Researcher: The target is RNA polymerase subunit sigma-24 from the Patescibacteria group, possibly a single domain of it: MKKGSFEAFYNKNLDRIYRYVFFRVGRNRDVCEDLVSEIFMKALKHFEKYDPDISESAWIYRIAHNHLANHFRDTKQSADIDDVKFFLVGERGEETIITQEEQRHLYEALDKLEPDERRIVTMKYIEGYSYKEMSAVLDRTADALKVATHRTVKKLRSLLKSKKDYVSP

The starting nanobody, numbered sequentially along its chain, is: EVQLVESGGGLVQPGGSLRLSCAASGRTDSIIFMGWFRQAPGQEREFVALIVLRGGRTDYSDSAKGRFTISRDNAKNTVYLQMNSLKPEDTGVYFCAAFLGRGGGNFYWGQGTQVTVSS

Folding the sequences together gives this model.
């Protein structure tokens, strides 16, 4: 199969990788942009050599994951998860405050999921991967991922409903 | 919305040197890294060198490493490629590229500058 240009690759993957990194390093945009730049610098260096019959999504996801893991090891600093939540709900304000509460409930519900459940649902709904793309990244069939995702969404809905009942005075 | 203008190409003998320049204008505050690619006749564009504008980190293709140096003028939105020990295999059109961050997701090419290494 003929490989597309790096331009097309960059445009397709930038936002997904940005969300992957941002969620895991907090809302420091400078740190996130530095890491994203480094990830795509690595991808660019090796782009001509990567086999296009291998999943593009699996390839860039692995680069991003390994780079981020090295970053946390080297800096010994944790990202502020609350800062990531603020970025996902936008800038501060009354509507932002309400959205922050909804995001906090979602984040807490996500934390109650098993790690593989959380990874599947965040890949699908936060990072925006198709089941075909997830299949290549996670080495599971697209049909199995679809079933697992639907089951996880039902579990997540149950967790959010329980949370809503407690918070809804 | 970013414009890139390359200069410095030309004809040079094997073993010679050239210095390419790429001046960026327009929405340059959105650029996260700039680089150089080249295209030989009948070939696809290949990566040559890259510089991350914040922090100044660089990377090179295997063929460029040790012979080419990418650098940036701190006072200008200009990136340079110093090419030393040039070989006939380095012949091609050299394109500057600028990669914009989130919010546009685009990158831009210059029009290219010809480098010919021939005895």

Modeller: Every structure and binding outcome here is a computer prediction rather than a measurement.

Researcher: Suppose the first step changes the binder's phenylalanine 107 to valine. It sits in CDR3, against the target's Glu7. Would that be an upgrade?

Modeller: Yes, a predicted upgrade, and it becomes the running best. Val107 keeps Glu7 and also meets the target's Tyr10. The smaller side chain probably settles more easily against this helix.

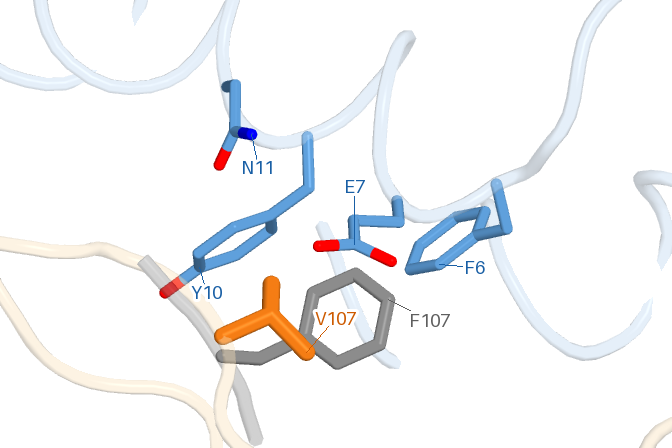
Phenylalanine 107 to valine near the target's Glu7 and Tyr10, with the old side chain gray, the new one orange and target residues blue. Only one of the repeated predictions is pictured each time, with dashes for its possible hydrogen bonds; the text counts only contacts that most of the models share.

Researcher: I'm considering ordering phenylalanine 99 to methionine with glycine 101 to glutamine, both in CDR3. Phe99 rests on the target's Phe6 and Tyr10, while Gly101 grazes its Leu14. Better or worse?

Modeller: Far worse in the prediction, so both are dropped. No reliable binding arrangement emerges. Flexible methionine may replace a flat ring poorly, but either edit could be responsible.

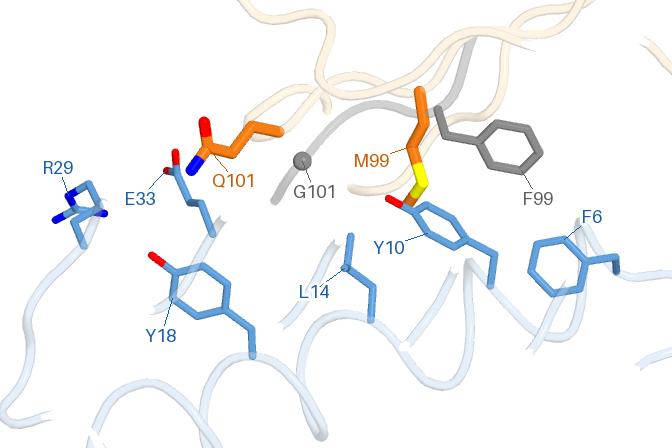
Phenylalanine 99 to methionine and glycine 101 to glutamine, overlaid on the earlier pose near the target's Phe6, Tyr10 and Leu14.

Researcher: I'm planning phenylalanine 99 to leucine with asparagine 106 to serine. Asn106, also in CDR3, touches the target's Tyr10 and hydrogen-bonds to its Asn11. What happens to binding?

Modeller: Predicted binding stays put, so neither is kept. Leu99 retains both aromatic partners, suggesting leucine can cover that patch, while Ser106 only brushes Tyr10 and Asn11. The binder's Phe33 shifts from the target's Tyr10 to Met41.

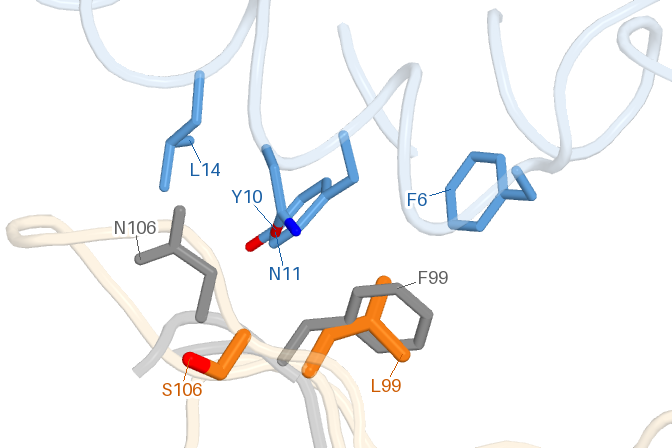
Phenylalanine 99 to leucine and asparagine 106 to serine beside the target's Phe6, Tyr10 and Asn11.

Researcher: Suppose we swap aspartate 59 to arginine and phenylalanine 99 to tyrosine. Asp59, in CDR2, touches the target's Met41 and forms a salt bridge with its Lys45. An upgrade?

Modeller: No, a predicted downgrade, and the running best stands. Tyr99 keeps the ring's contacts. Arg59 still touches Met41 but puts positive charge beside Lys45, and the binder's Leu50 loses the target's Leu44. Repulsion is the likely cost, though the added hydroxyl could contribute.

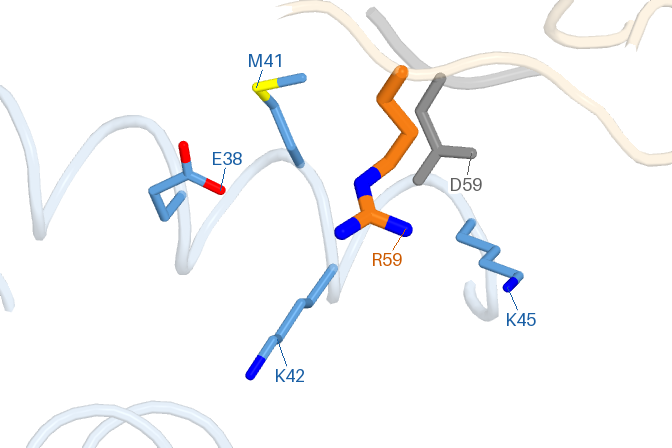
Aspartate 59 to arginine near the target's Met41 and Lys45.

Researcher: Should I order isoleucine 32 to leucine with glycine 101 to arginine? Ile32, in CDR1, only skims the target's Tyr10 and Ser37, as Gly101 does Leu14.

Modeller: Predicted binding improves, making this the running best. Both new side chains lie against the target's Glu33, and Arg101 forms a salt bridge with it. Two marginal positions now engage the target, which plausibly explains the gain, though their shares are unknown.

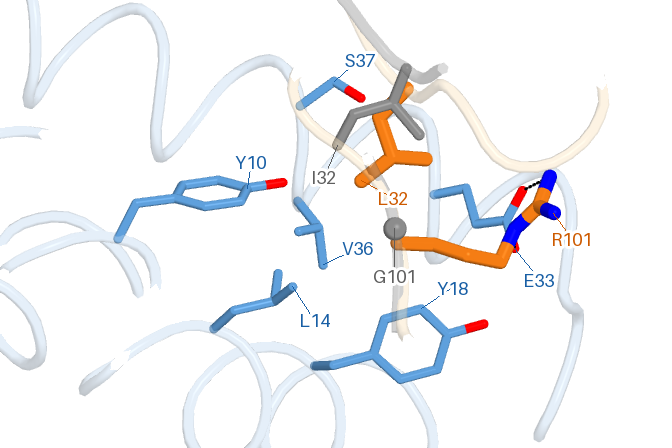
Isoleucine 32 to leucine and glycine 101 to arginine around the target's Tyr10, Leu14 and Glu33.

Researcher: My next step is asparagine 106 to valine. Asn106 now makes only glancing contact with the target's Tyr10 and Asn11. What happens?

Modeller: Modelled binding holds steady, and asparagine stays. Valine sits just as loosely, so its hydrophobic surface probably finds little to bury. The binder's Asp59 slips off the target's Met41.

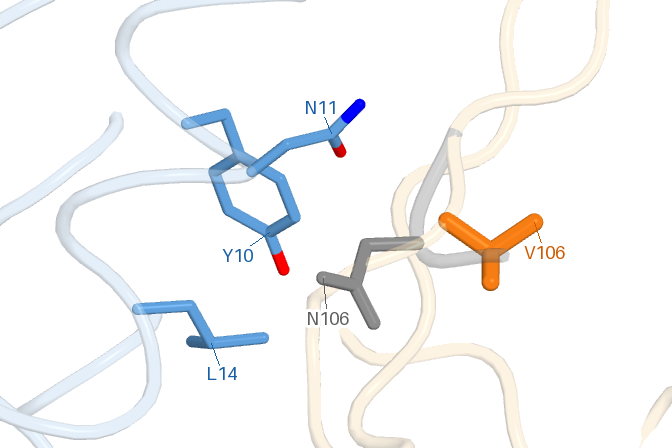
Asparagine 106 to valine beside the target's Tyr10 and Asn11.

Researcher: Suppose we try phenylalanine 99 to valine and valine 107 to tyrosine. They cover the target's Phe6 and Tyr10, and its Glu7 and Tyr10, respectively. Would that be an upgrade?

Modeller: No, a large predicted downgrade, and both are discarded. The binder has no dependable placement. Valine may be too short at 99, while tyrosine restores the bulk whose removal helped at 107.

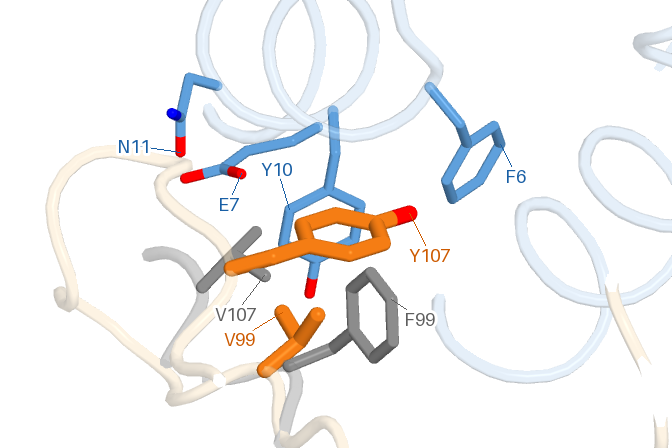
Phenylalanine 99 to valine and valine 107 to tyrosine, overlaid on the earlier pose near the target's Phe6, Glu7 and Tyr10.

Researcher: I might order arginine 101 to leucine with glycine 104 to aspartate. Arg101 pairs with the target's Glu33, while Gly104, in CDR3, has no lasting contact. Better or worse?

Modeller: Neither; predicted binding is similar, and the running best remains. Leu101 lies against the target's Tyr18 and Glu33, while Asp104 finds no partner. The binder's Asp62 gains a salt bridge to the target's Lys49, and its Trp109 leans on Glu7. These contacts may offset the lost charge pair.

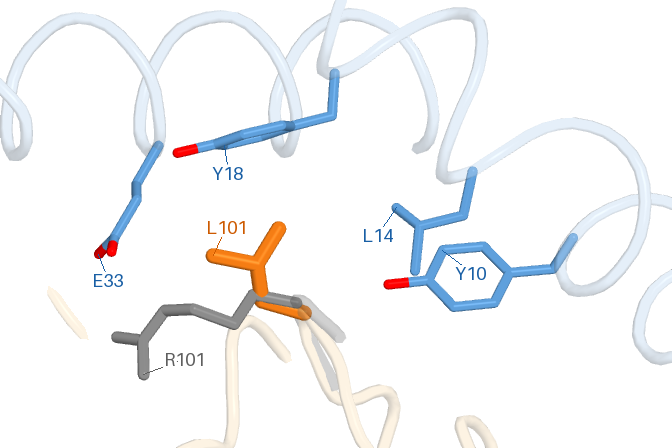
Arginine 101 to leucine near the target's Tyr18 and Glu33.

Researcher: I'm planning asparagine 106 to serine alone, replacing that light contact with the target's Tyr10 and Asn11. What does binding do?

Modeller: It is expected to stay level, so the edit isn't adopted. Ser106 rests on Tyr10 and makes a backbone hydrogen bond with Asn11, but these contacts apparently add little.

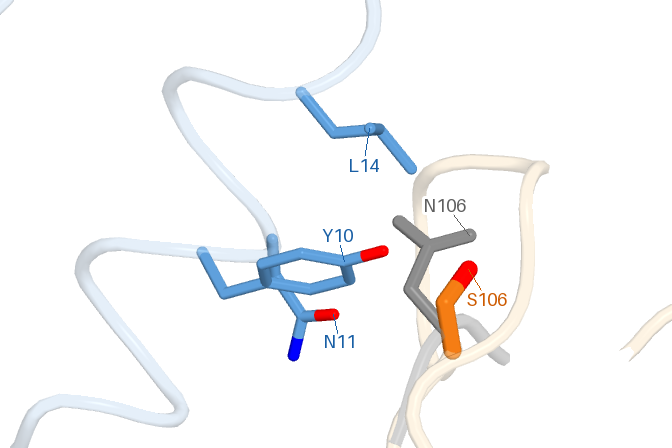
Asparagine 106 to serine beside the target's Tyr10 and Asn11.

Researcher: Suppose phenylalanine 99 to leucine comes with asparagine 106 to aspartate, at the same target patch of Phe6, Tyr10 and Asn11. An upgrade?

Modeller: No, a steep predicted downgrade, and neither is kept. No convincing complex forms. Leu99 was tolerated alongside serine, so suspicion falls on aspartate's charge. The running best has changed since then, however, so leucine isn't cleared.

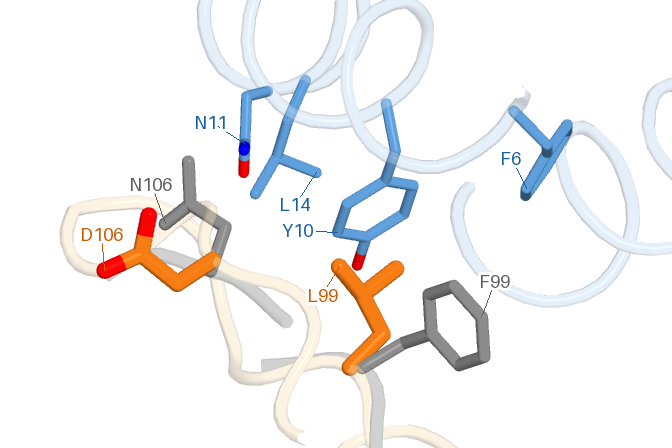
Phenylalanine 99 to leucine and asparagine 106 to aspartate, overlaid on the earlier pose near the target's Phe6, Tyr10 and Asn11.

Researcher: What about ordering glycine 104 to aspartate alone, where glycine has no steady partner? Better or worse?

Modeller: About the same in the prediction, so glycine stays. Asp104 also remains unengaged, probably explaining the tolerance. Elsewhere, the binder's Phe33 gains the target's Met41 while Asp59 loses it, and Arg101 lies less closely against Glu33.

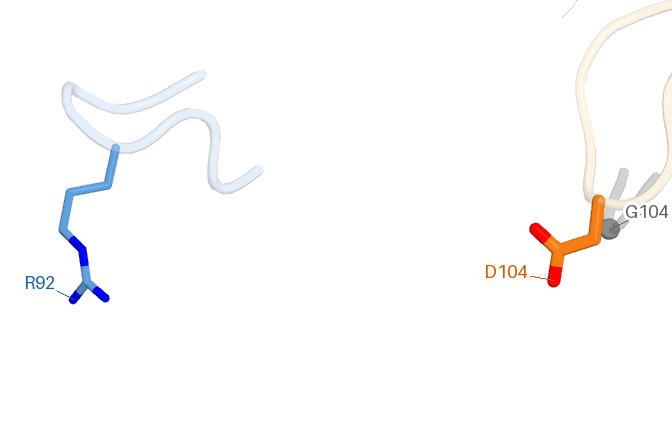
Glycine 104 to aspartate, shown with the target's Arg92.

Researcher: I'm planning leucine 32 to methionine and phenylalanine 33 to tryptophan in CDR1. Leu32 touches the target's Glu33, and Phe33 its Tyr10, Ser37 and Phe40. What happens?

Modeller: Predicted binding falls sharply, and both are dropped. The binder's position becomes uncertain. Tryptophan may be too large for the space between these helices, although methionine could share the blame.

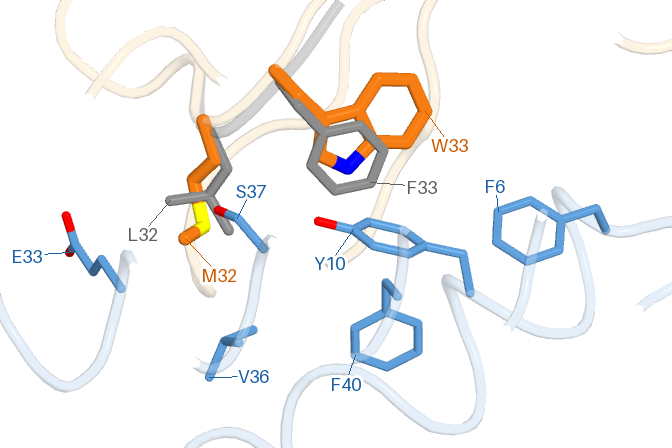
Leucine 32 to methionine and phenylalanine 33 to tryptophan, overlaid on the earlier pose near the target's Tyr10, Glu33, Ser37 and Phe40.

Researcher: Suppose we take leucine 32 to asparagine, where it touches the target's Glu33, and leucine 100 to alanine. Leu100, in CDR3, makes a backbone hydrogen bond with the target's Tyr10. An upgrade?

Modeller: No, a predicted downgrade, leaving the running best unchanged. Ala100 keeps that bond, and Asn32 trades Glu33 for a hydrogen bond to Tyr10. The binder's Arg102 reaches the target's Tyr18, but its Phe33 loses Ser37. Removing two leucines may sacrifice more packing or loop support than these gains repay.

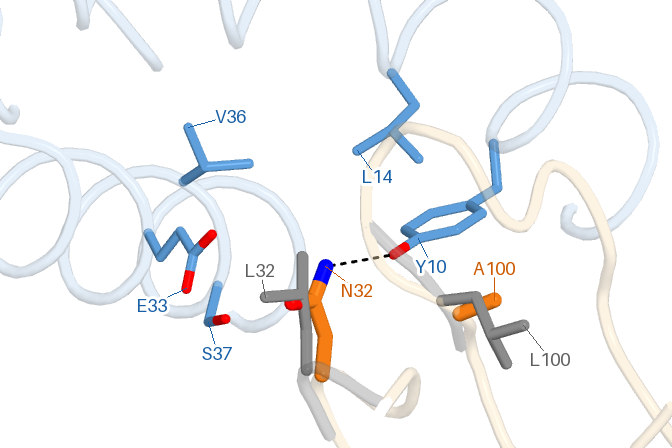
Leucine 32 to asparagine and leucine 100 to alanine near the target's Tyr10, Glu33 and Ser37.

Researcher: I'm deciding whether to order phenylalanine 33 to leucine with valine 52 to isoleucine. Phe33 meets the target's Tyr10, Ser37 and Phe40, and Val52, in CDR2, its Ser37 and Met41. Better or worse?

Modeller: Better by the prediction, and this becomes the running best. Leu33 moves onto Met41, while Ile52 keeps valine's partners and adds the target's Glu38. The binder's Phe99 shifts from Phe6 to the target's Leu44, which framework residues Phe37 and Phe47 release, and Phe37 takes up Phe6. Together, the edits seem to reseat the binder more snugly around Met41.

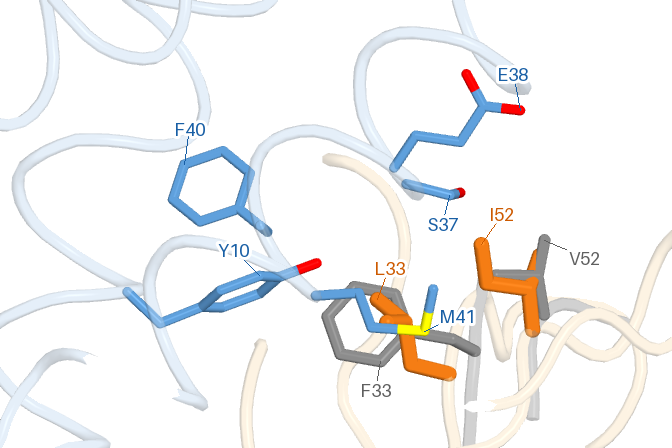
Phenylalanine 33 to leucine and valine 52 to isoleucine near the target's Ser37, Glu38 and Met41.

Researcher: I'm planning arginine 57 to histidine and phenylalanine 99 to proline. Arg57, in CDR2, touches the target's Met41 and pairs with its Glu38, while Phe99 lies on Tyr10 and Leu44. What happens?

Modeller: Predicted binding drops heavily, with no trustworthy pose, so both are rejected. Histidine is shorter and mostly uncharged, and proline removes the aromatic ring while constraining the backbone. Either could be damaging.

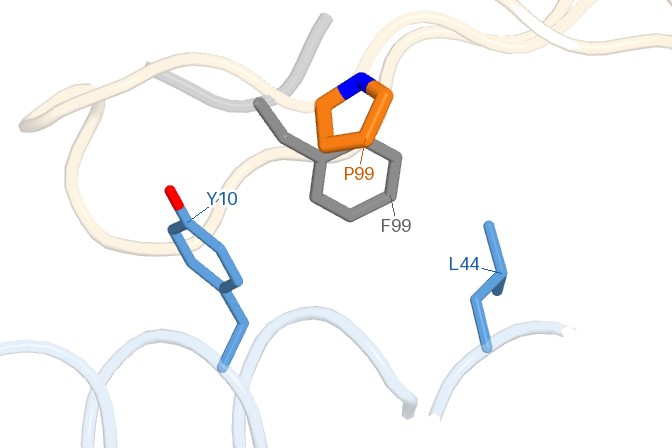
Phenylalanine 99 to proline beside the target's Tyr10 and Leu44.

Researcher: Which design is best overall?

Modeller: The one carrying Leu32, Leu33, Ile52, Arg101 and Val107. It is predicted to bind far better than the start, with moderate confidence in its interface. Its sequence is: EVQLVESGGGLVQPGGSLRLSCAASGRTDSILLMGWFRQAPGQEREFVALIILRGGRTDYSDSAKGRFTISRDNAKNTVYLQMNSLKPEDTGVYFCAAFLRRGGGNVYWGQGTQVTVSS

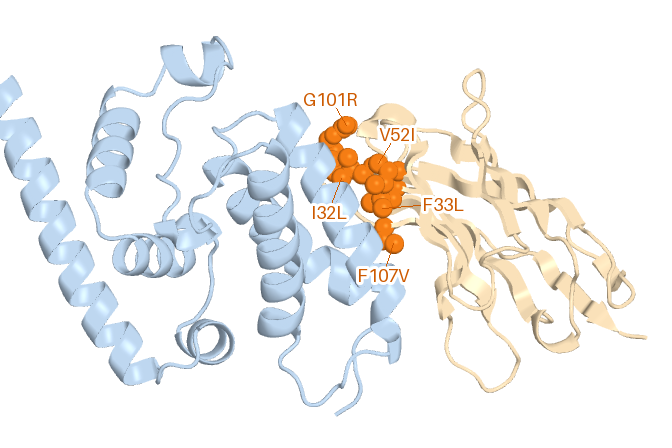
The final complex, with the target pale blue, the binder pale orange and side chains differing from the start as orange spheres.

Researcher: What does this target want from a binder?

Modeller: The predictions favor hydrophobic cover over its Phe6, Tyr10, Met41 and Leu44. On the binder, that means phenylalanine at 99, compact valine at 107, and aliphatic Leu33, Leu50 and Ile52 around Met41, with leucines retained at 32 and 100.

They also favor complementary charges around that patch: the binder's Arg54 with the target's Asp30 and Asp34, Arg57 with Glu38, Asp59 with Lys45, and Asp62 with Lys49. At 101, either arginine or leucine appears able to reach the target's Glu33. Position 104 tolerates aspartate, and 106 accepts small neutral residues.

Avoid large rings at 33 and 107, positive charge at 59, negative charge at 106, and valine, proline or methionine at 99. Most of these cautions come from paired edits, so individual blame remains an inference.